# An antibody Fv against a CinA C-terminal domain-containing protein

Target, a CinA C-terminal domain-containing protein from Campylobacterota: MKEIRKKTEQIIHTLTEKKQTITFAESCTGGRIAAEFTAVSGASNVLYGSAVTYSNEIKHQWLGVDNDVLEKFGAVSRECVSQMLDGIIKMANADYAIAISGIAGPTGDTELKPVGTVYIGIETPFGSEVYHCHFHGNREQVQEQSVVFAIEKLGDTINKSF

Starting heavy (HC) and light (LC) chains, each numbered sequentially: VH: EVHLLESGGNLVQPGGSLRLSCAASGFKSKISSDSWVRQAPGKGLEWVSGVGSKETFADYADAVKGRFTITRDNSKNTLYLQMNSLRAEDTAIYYCAKQVIRVKGGLHQSWGQGTLVTVSS VL: DIQMTQSPSSLSASVGDRVTITCQASQDDGNFRAWYQQKPGKAPELRIYDGTVLATGVPSRFSGSGSGTDFTFTISSLQPEDIATYYCQQRDISGWTFGPGTKVDIK

Folding the sequences together gives this model.
Amino acid sequence: MKEIRKKTEQIIHTLTEKKQTITFAESCTGGRIAAEFTAVSGASNVLYGSAVTYSNEIKHQWLGVDNDVLEKFGAVSRECVSQMLDGIIKMANADYAIAISGIAGPTGDTELKPVGTVYIGIETPFGSEVYHCHFHGNREQVQEQSVVFAIEKLGDTINKSF
Amino acid sequence: EVHLLESGGNLVQPGGSLRLSCAASGFKSKISSDSWVRQAPGKGLEWVSGVGSKETFADYADAVKGRFTITRDNSKNTLYLQMNSLRAEDTAIYYCAKQVIRVKGGLHQSWGQGTLVTVSS
Amino acid sequence: DIQMTQSPSSLSASVGDRVTITCQASQDDGNFRAWYQQKPGKAPELRIYDGTVLATGVPSRFSGSGSGTDFTFTISSLQPEDIATYYCQQRDISGWTFGPGTKVDIK
């Protein structure tokens, strides 16, 4: 967590200089990514808002995730997280986004999606990608690994693209 | 159904240039990402370059950085690869690939049939 | 950065046999994990993505499994039309990495 604080500070600095903004669509992380950003002075330069869309209904109503996608692929899927990215970018009118949906446990798993299955979407002005992750540990450890992965991957993507 | 057709492959001397084209038809309104992938004779697949759905910048494999430029002309539904300072190791079949996510169909990929580039004295 | 290996490099099996191909990535980088089929003289085609999800129109005899750095592709009952080279793939927002390929033949 201390090292991701430094990475978060760097992201905020870079986006502030570029006059660019970021938003989040969180599910299993419950707002932890937004909290990591707001813990840094100057976050208001880049983060204007985000959403915690914990249920399928709210993913549909707020972010426009198709009910067919939720029925066919589930909320923990590349397809759902891709639509969460599209929805939150449009809602916040942001340049960057992180969207997360996963199974933090101890329940909620299926045979093909064990506890620790997390999809993490990152959108930038250059494009988007969704990462299919498997984290180990208890619920809090899965949540923390999800936050760390998202911030590190975003930071690495920003540095590689500039 | 998206259908992709590459063209522009040819025989060229080392140090020469070529421009590859990839024309898309049957295009849906939503674009995800476009890529060039090459395959040297008898070898495996190697990603060359890509451009995302919203980006003005592209990315390149280390082996082609500074020599190749990917561009997209949305008015013609055409992807281009400008290849300069060609080397013998650039000899390959070059494929274009497009990945889209449909509202109901999920993830779809389309590939062209490839165009052969030969770099030889 | 990420290196991919595949095993075996080639195999021969009879029609109806179960075929298994493995792929190992140098890092568990939370990535797009896919399997492609390339028939002789043809372009590659996506068969499996996200480790386990069948692409549209792919027969149910194809499956994928695995986690972390280790991924497995299985054909439960090999058919003549499955003669191809199979590639695993991992990718980031900025690039793709393919495994070296596994050639599958009949007999």

All structures and binding effects described here were predicted by computation, not measured in a laboratory.

## LC CDR3 and HC CDR2

The first variant changed LC R to N at position 91 and LC I to L at position 93. R91 formed a salt bridge with target E129 while lying near the like-charged target R78, and I93 grazed target Y131 and T157. The mutant was predicted to bind less avidly than the starting design, which remained the running best. It had no reliable pose, perhaps because neutral asparagine could not replace the bridge.

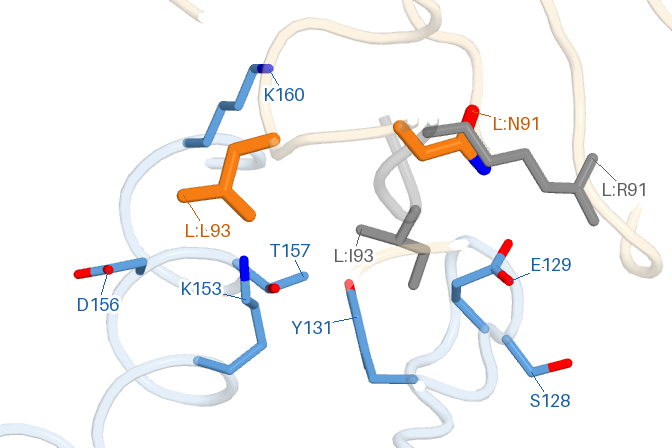
LC R to N at 91 and I to L at 93, overlaid on the earlier pose near target E129, Y131 and T157, with old side chains gray, new ones orange and the target blue. Only one of the repeated predictions is pictured each time, with dashes for its possible hydrogen bonds; a bond that most other predictions lack is treated as absent in the text.

Next came HC K to Y at position 54 and LC F to W at position 32. K54 paired with target E123, and F32 lay against target R78. With these substitutions, predicted binding got worse. The pose was uncertain; either the lost charge or the larger ring could have been responsible.

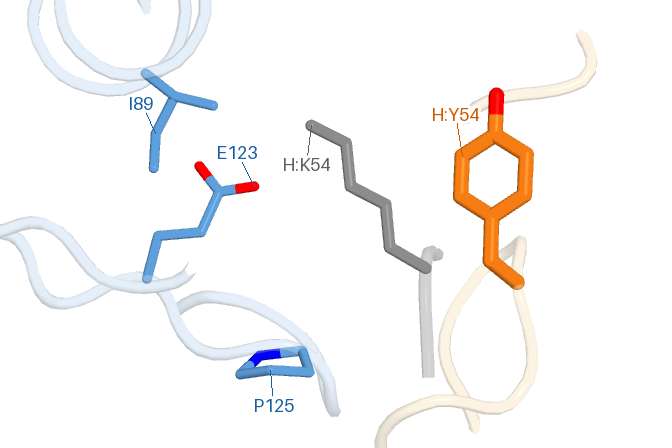
HC K to Y at 54, overlaid on the earlier pose beside target E123 and P125.

HC E to Q at position 55 accompanied LC R to P at position 91, replacing a contact with target F126 and the bridge to target E129. The computed result was a loss relative to the running best. No dependable pose emerged. Proline, like asparagine, removed the charge at 91, and may also have strained the loop.

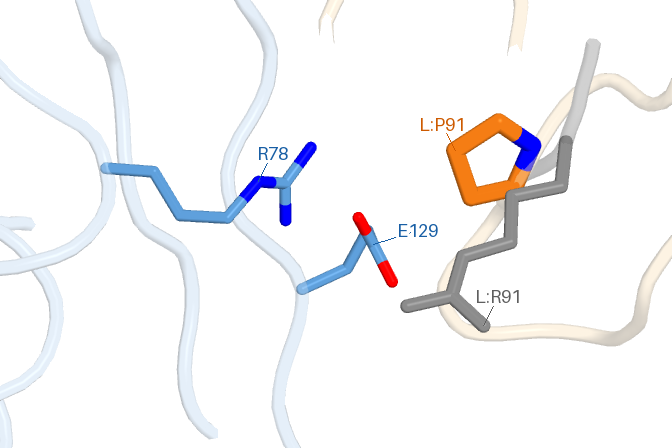
LC R to P at 91, with target R78 and E129.

## Around target R78, E79 and H132

HC G to R at position 106 and LC N to L at position 31 altered peripheral residues: G106 brushed target F73 and E79, and N31 brushed target Y131 and H132. This mutant was expected to bind less avidly than the running best. Its placement was unresolved, and such faint original contacts did not explain the loss.

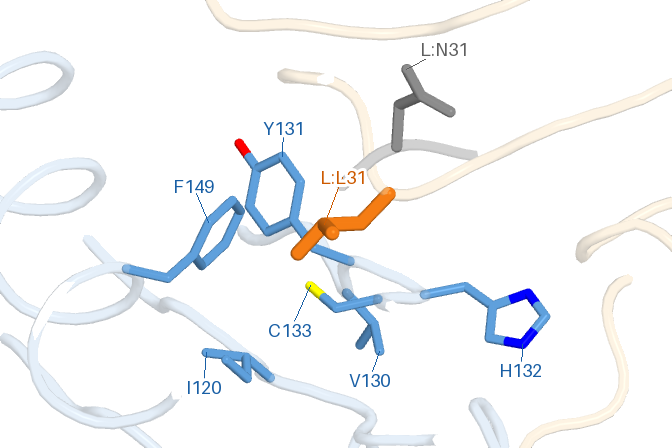
LC N to L at 31, overlaid on the earlier pose near target Y131 and H132.

Another variant combined LC F to N at position 32 with LC Y to M at position 49. F32 covered target R78, while framework Y49 lay against target E79 and hydrogen-bonded to it. Modelled binding worsened. With no trustworthy pose, one plausible reading was that two useful aromatic surfaces had gone.

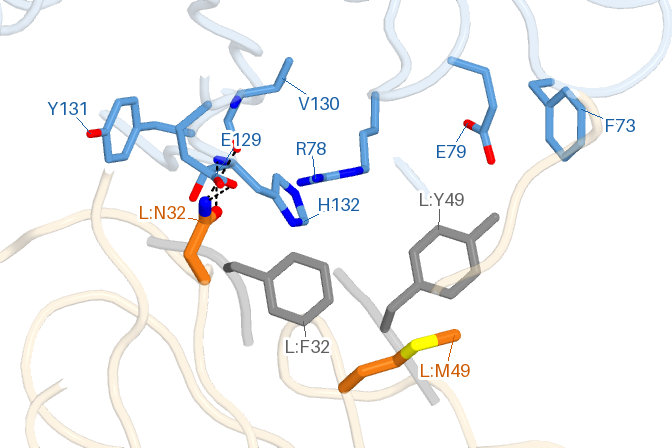
LC F to N at 32 and Y to M at 49, near target R78 and E79.

LC D to N at position 29 came with LC R to K at position 33. D29 skimmed target Y131, F149 and K153, and R33 hydrogen-bonded to target H132. The prediction was a loss against the running best. The complex could not be placed reliably; the shorter lysine may have missed the histidine.

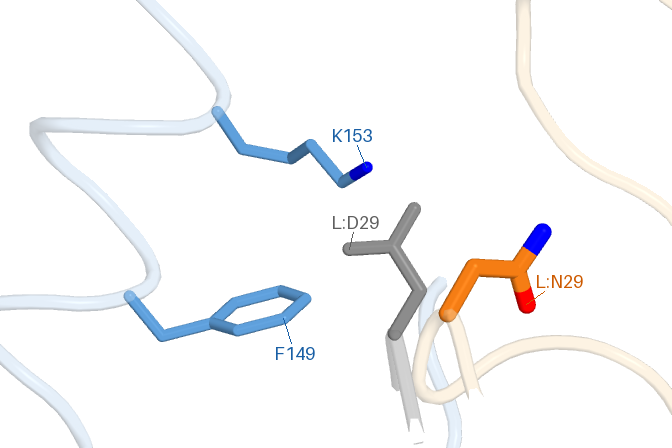
LC D to N at 29, with target F149 and K153.

HC G to S at position 106 and LC Y to K at position 49 replaced the glycine grazing target F73 and E79 and the tyrosine bonded to E79. The mutant was predicted to bind less avidly. No clear pose formed, although lysine could in principle pair with glutamate. A complementary charge may have been a poor substitute for the tyrosine.

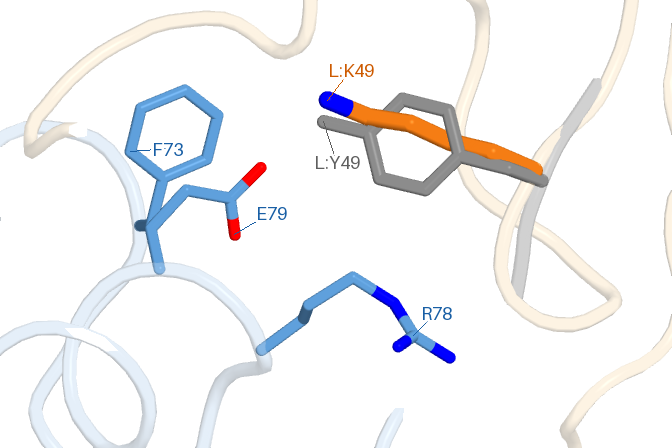
LC Y to K at 49, overlaid on the earlier pose near target F73, R78 and E79.

LC Y to F at position 49 was paired with LC D to E at position 50. Y49 bonded to target E79, while D50 bridged to target R78 and touched target Y119 and H132. Here computed binding declined. The pose was undetermined, but deleting a hydroxyl and lengthening an acid could each have upset a precise polar fit.

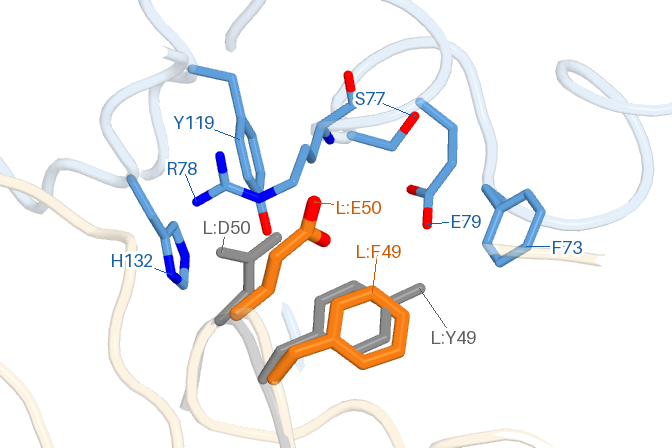
LC Y to F at 49 and D to E at 50, overlaid on the earlier pose near target R78, E79, Y119 and H132.

## HC position 57 and the LC loops

HC F to Y at position 57 and LC D to A at position 50 changed the ring against target F126 and the acid paired with target R78. The modelled result was a loss relative to the running best. No credible pose was found. Removing the salt bridge was a likely cause, though not an isolated one.

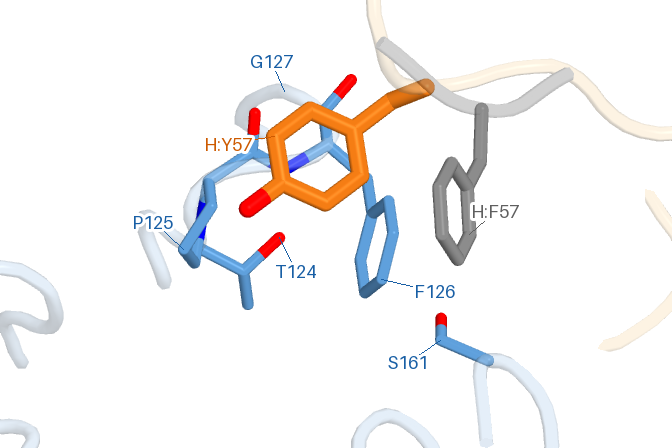
HC F to Y at 57, overlaid on the earlier pose near target P125 and F126.

HC F to L at position 57 was tried with LC I to F at position 93. F57 rested on target F126, and I93 only skimmed target Y131 and T157. This mutant was predicted to bind far more avidly and became the running best. L57 kept the F126 contact and reached target F162, while F93 lay across target S128, E129 and T157. HC T56 also met F126, and HC R102 gained a salt bridge to target D86. The broad ring probably covered surface that an aliphatic side chain could not, but the substitutions were never separated.

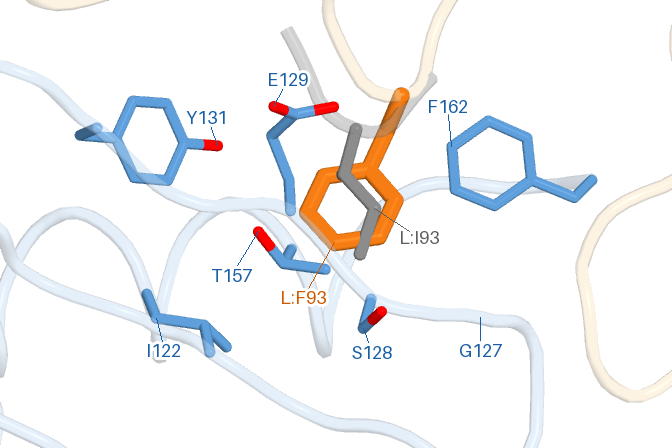
LC I to F at 93, with target S128, E129 and T157.

On that background came LC G to N at position 30 and LC S to T at position 94. G30 made a backbone hydrogen bond with target H132, and S94 hydrogen-bonded to target K160. Predicted binding got worse. N30 kept the backbone bond and reached target C133 and F149, but T94 held no stable contact. Despite additions elsewhere, HC T56 and R102 lost their new partners, which may have outweighed the gains.

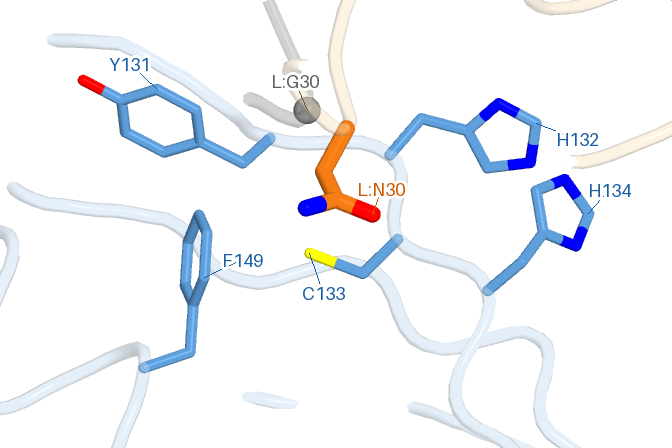
LC G to N at 30, with target H132, C133 and F149.

## LC position 32 and outlying sites

HC E to S at position 55 joined LC F to N at position 32. E55 by then had no lasting target contact, whereas F32 still lay against target R78. The computed result was a large loss. No pose was dependable, and the missing ring seemed the likelier cause.

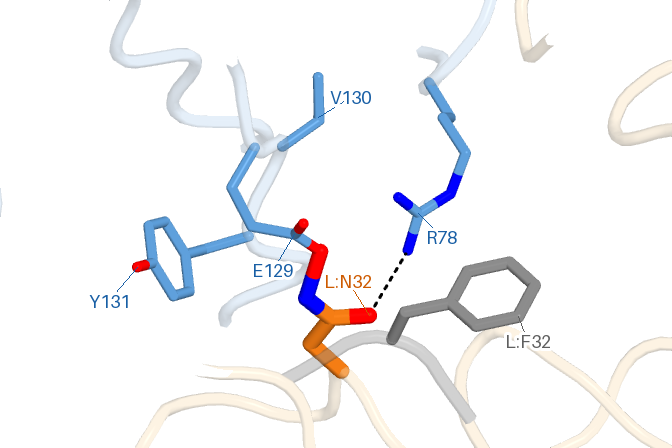
LC F to N at 32, with target R78 and E129.

LC F to Y at position 32 and LC T to Q at position 56 changed the ring on target R78 and a residue grazing target K72. The mutant was expected to bind far less avidly than the running best. Its pose was unresolved. Together with the tryptophan and asparagine variants, this suggested a close fit for phenylalanine, although each carried a second substitution.

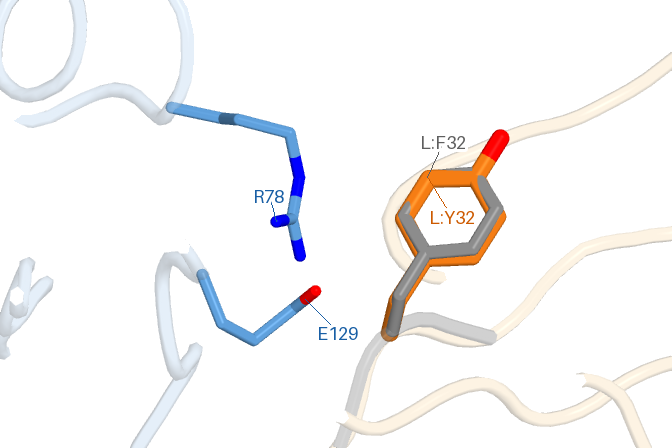
LC F to Y at 32, with target R78 and E129.

## HC CDR3 and LC CDR1

HC R to S at position 102 came with HC L to Y at position 107. R102 bridged to target D86, and L107 brushed target R78 and E79. Modelled binding got much worse. Y107 settled against R78 and LC D92 paired with target K153, but S102 made no persistent contact, and HC K54, T56 and K104 each lost an interaction. Removing the D86 bridge may have loosened the HC side.

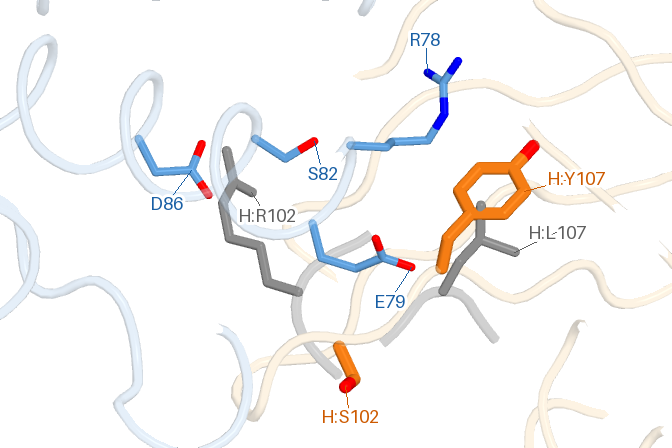
HC R to S at 102 and L to Y at 107, with target R78, E79 and D86.

HC L to Y at position 107 was then combined with LC N to Y at position 31. The old residues made only glancing contacts, L107 with target R78 and E79 and N31 with target Y131. The prediction was a gain, and this variant became the running best. Y107 lay against R78 and made a backbone hydrogen bond to E79. Y31 covered target E129 and Y131 and bonded backbone to backbone with target H132. HC L57 reached target K160 and LC F93 reached target K153, although HC K104 lost its bridge to target D68 and HC T56 left target F126. The rings probably filled loosely occupied space. Since Y107 appeared in both variants, the preceding loss more likely came from S102.

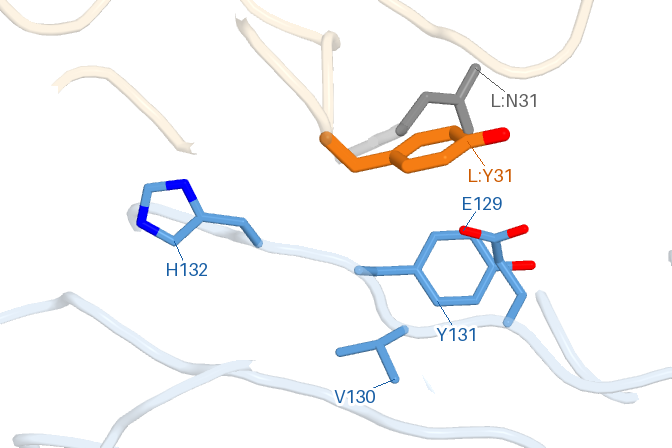
LC N to Y at 31, with target E129, Y131 and H132.

HC I to L at position 101 accompanied LC G to N at position 30. I101 pressed against target R78, while G30 now only grazed target H132. The mutant was predicted to bind far less avidly. L101 left R78 and merely brushed target S82, and N30 again reached target C133 and F149. HC L57 lost target K160, and LC T52 lost target L112. Leucine's different branching may have spoiled the fit, or asparagine may have shifted the LC loop.

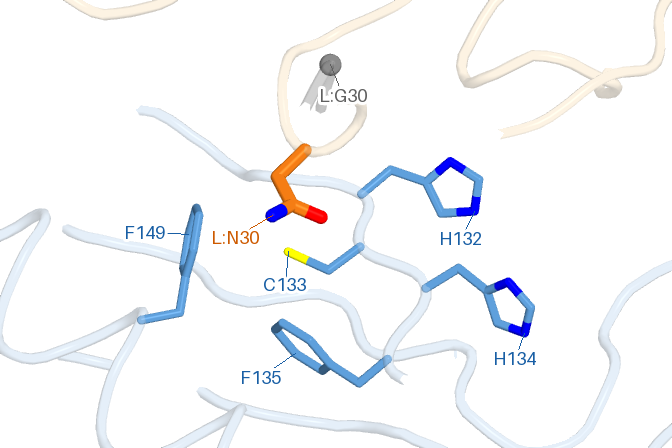
LC G to N at 30, with target H132, C133 and F149.

## The assembled interface

The best design carried HC L57 and Y107 with LC Y31 and F93. It had a confidently modelled interface and was predicted to bind far better than the start.

Final sequences: VH: EVHLLESGGNLVQPGGSLRLSCAASGFKSKISSDSWVRQAPGKGLEWVSGVGSKETLADYADAVKGRFTITRDNSKNTLYLQMNSLRAEDTAIYYCAKQVIRVKGGYHQSWGQGTLVTVSS VL: DIQMTQSPSSLSASVGDRVTITCQASQDDGYFRAWYQQKPGKAPELRIYDGTVLATGVPSRFSGSGSGTDFTFTISSLQPEDIATYYCQQRDFSGWTFGPGTKVDIK

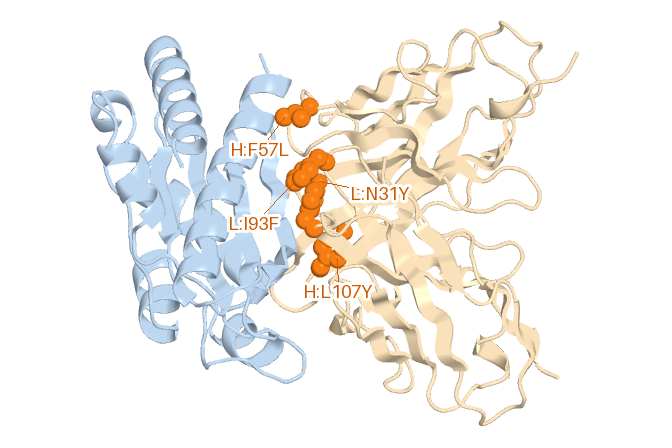
The final complex, with the target pale blue, the binder pale orange and side chains differing from the start as orange spheres.

The predictions favored surrounding target R78 with HC I101, HC Y107 and LC F32, and balancing its charge with the short acid LC D50. They favored LC Y49 for hydrogen bonding to target E79, aromatic rings at LC 31 and 93 over the target's E129–H132 strand and nearby K153, and leucine at HC 57 against target F126 and K160. Complementary charges completed the site: HC K54 with target E123, HC D59 with target K160, and LC R91 with target E129.

The predictions argued against replacing LC F32, Y49, D50 or R91, even conservatively where that was tried, and against asparagine at LC 30 or serine at HC 102. Both gains came from variants that put an aromatic ring where a residue had only grazed the target. Because every variant carried two substitutions, these single-position preferences remain inferences.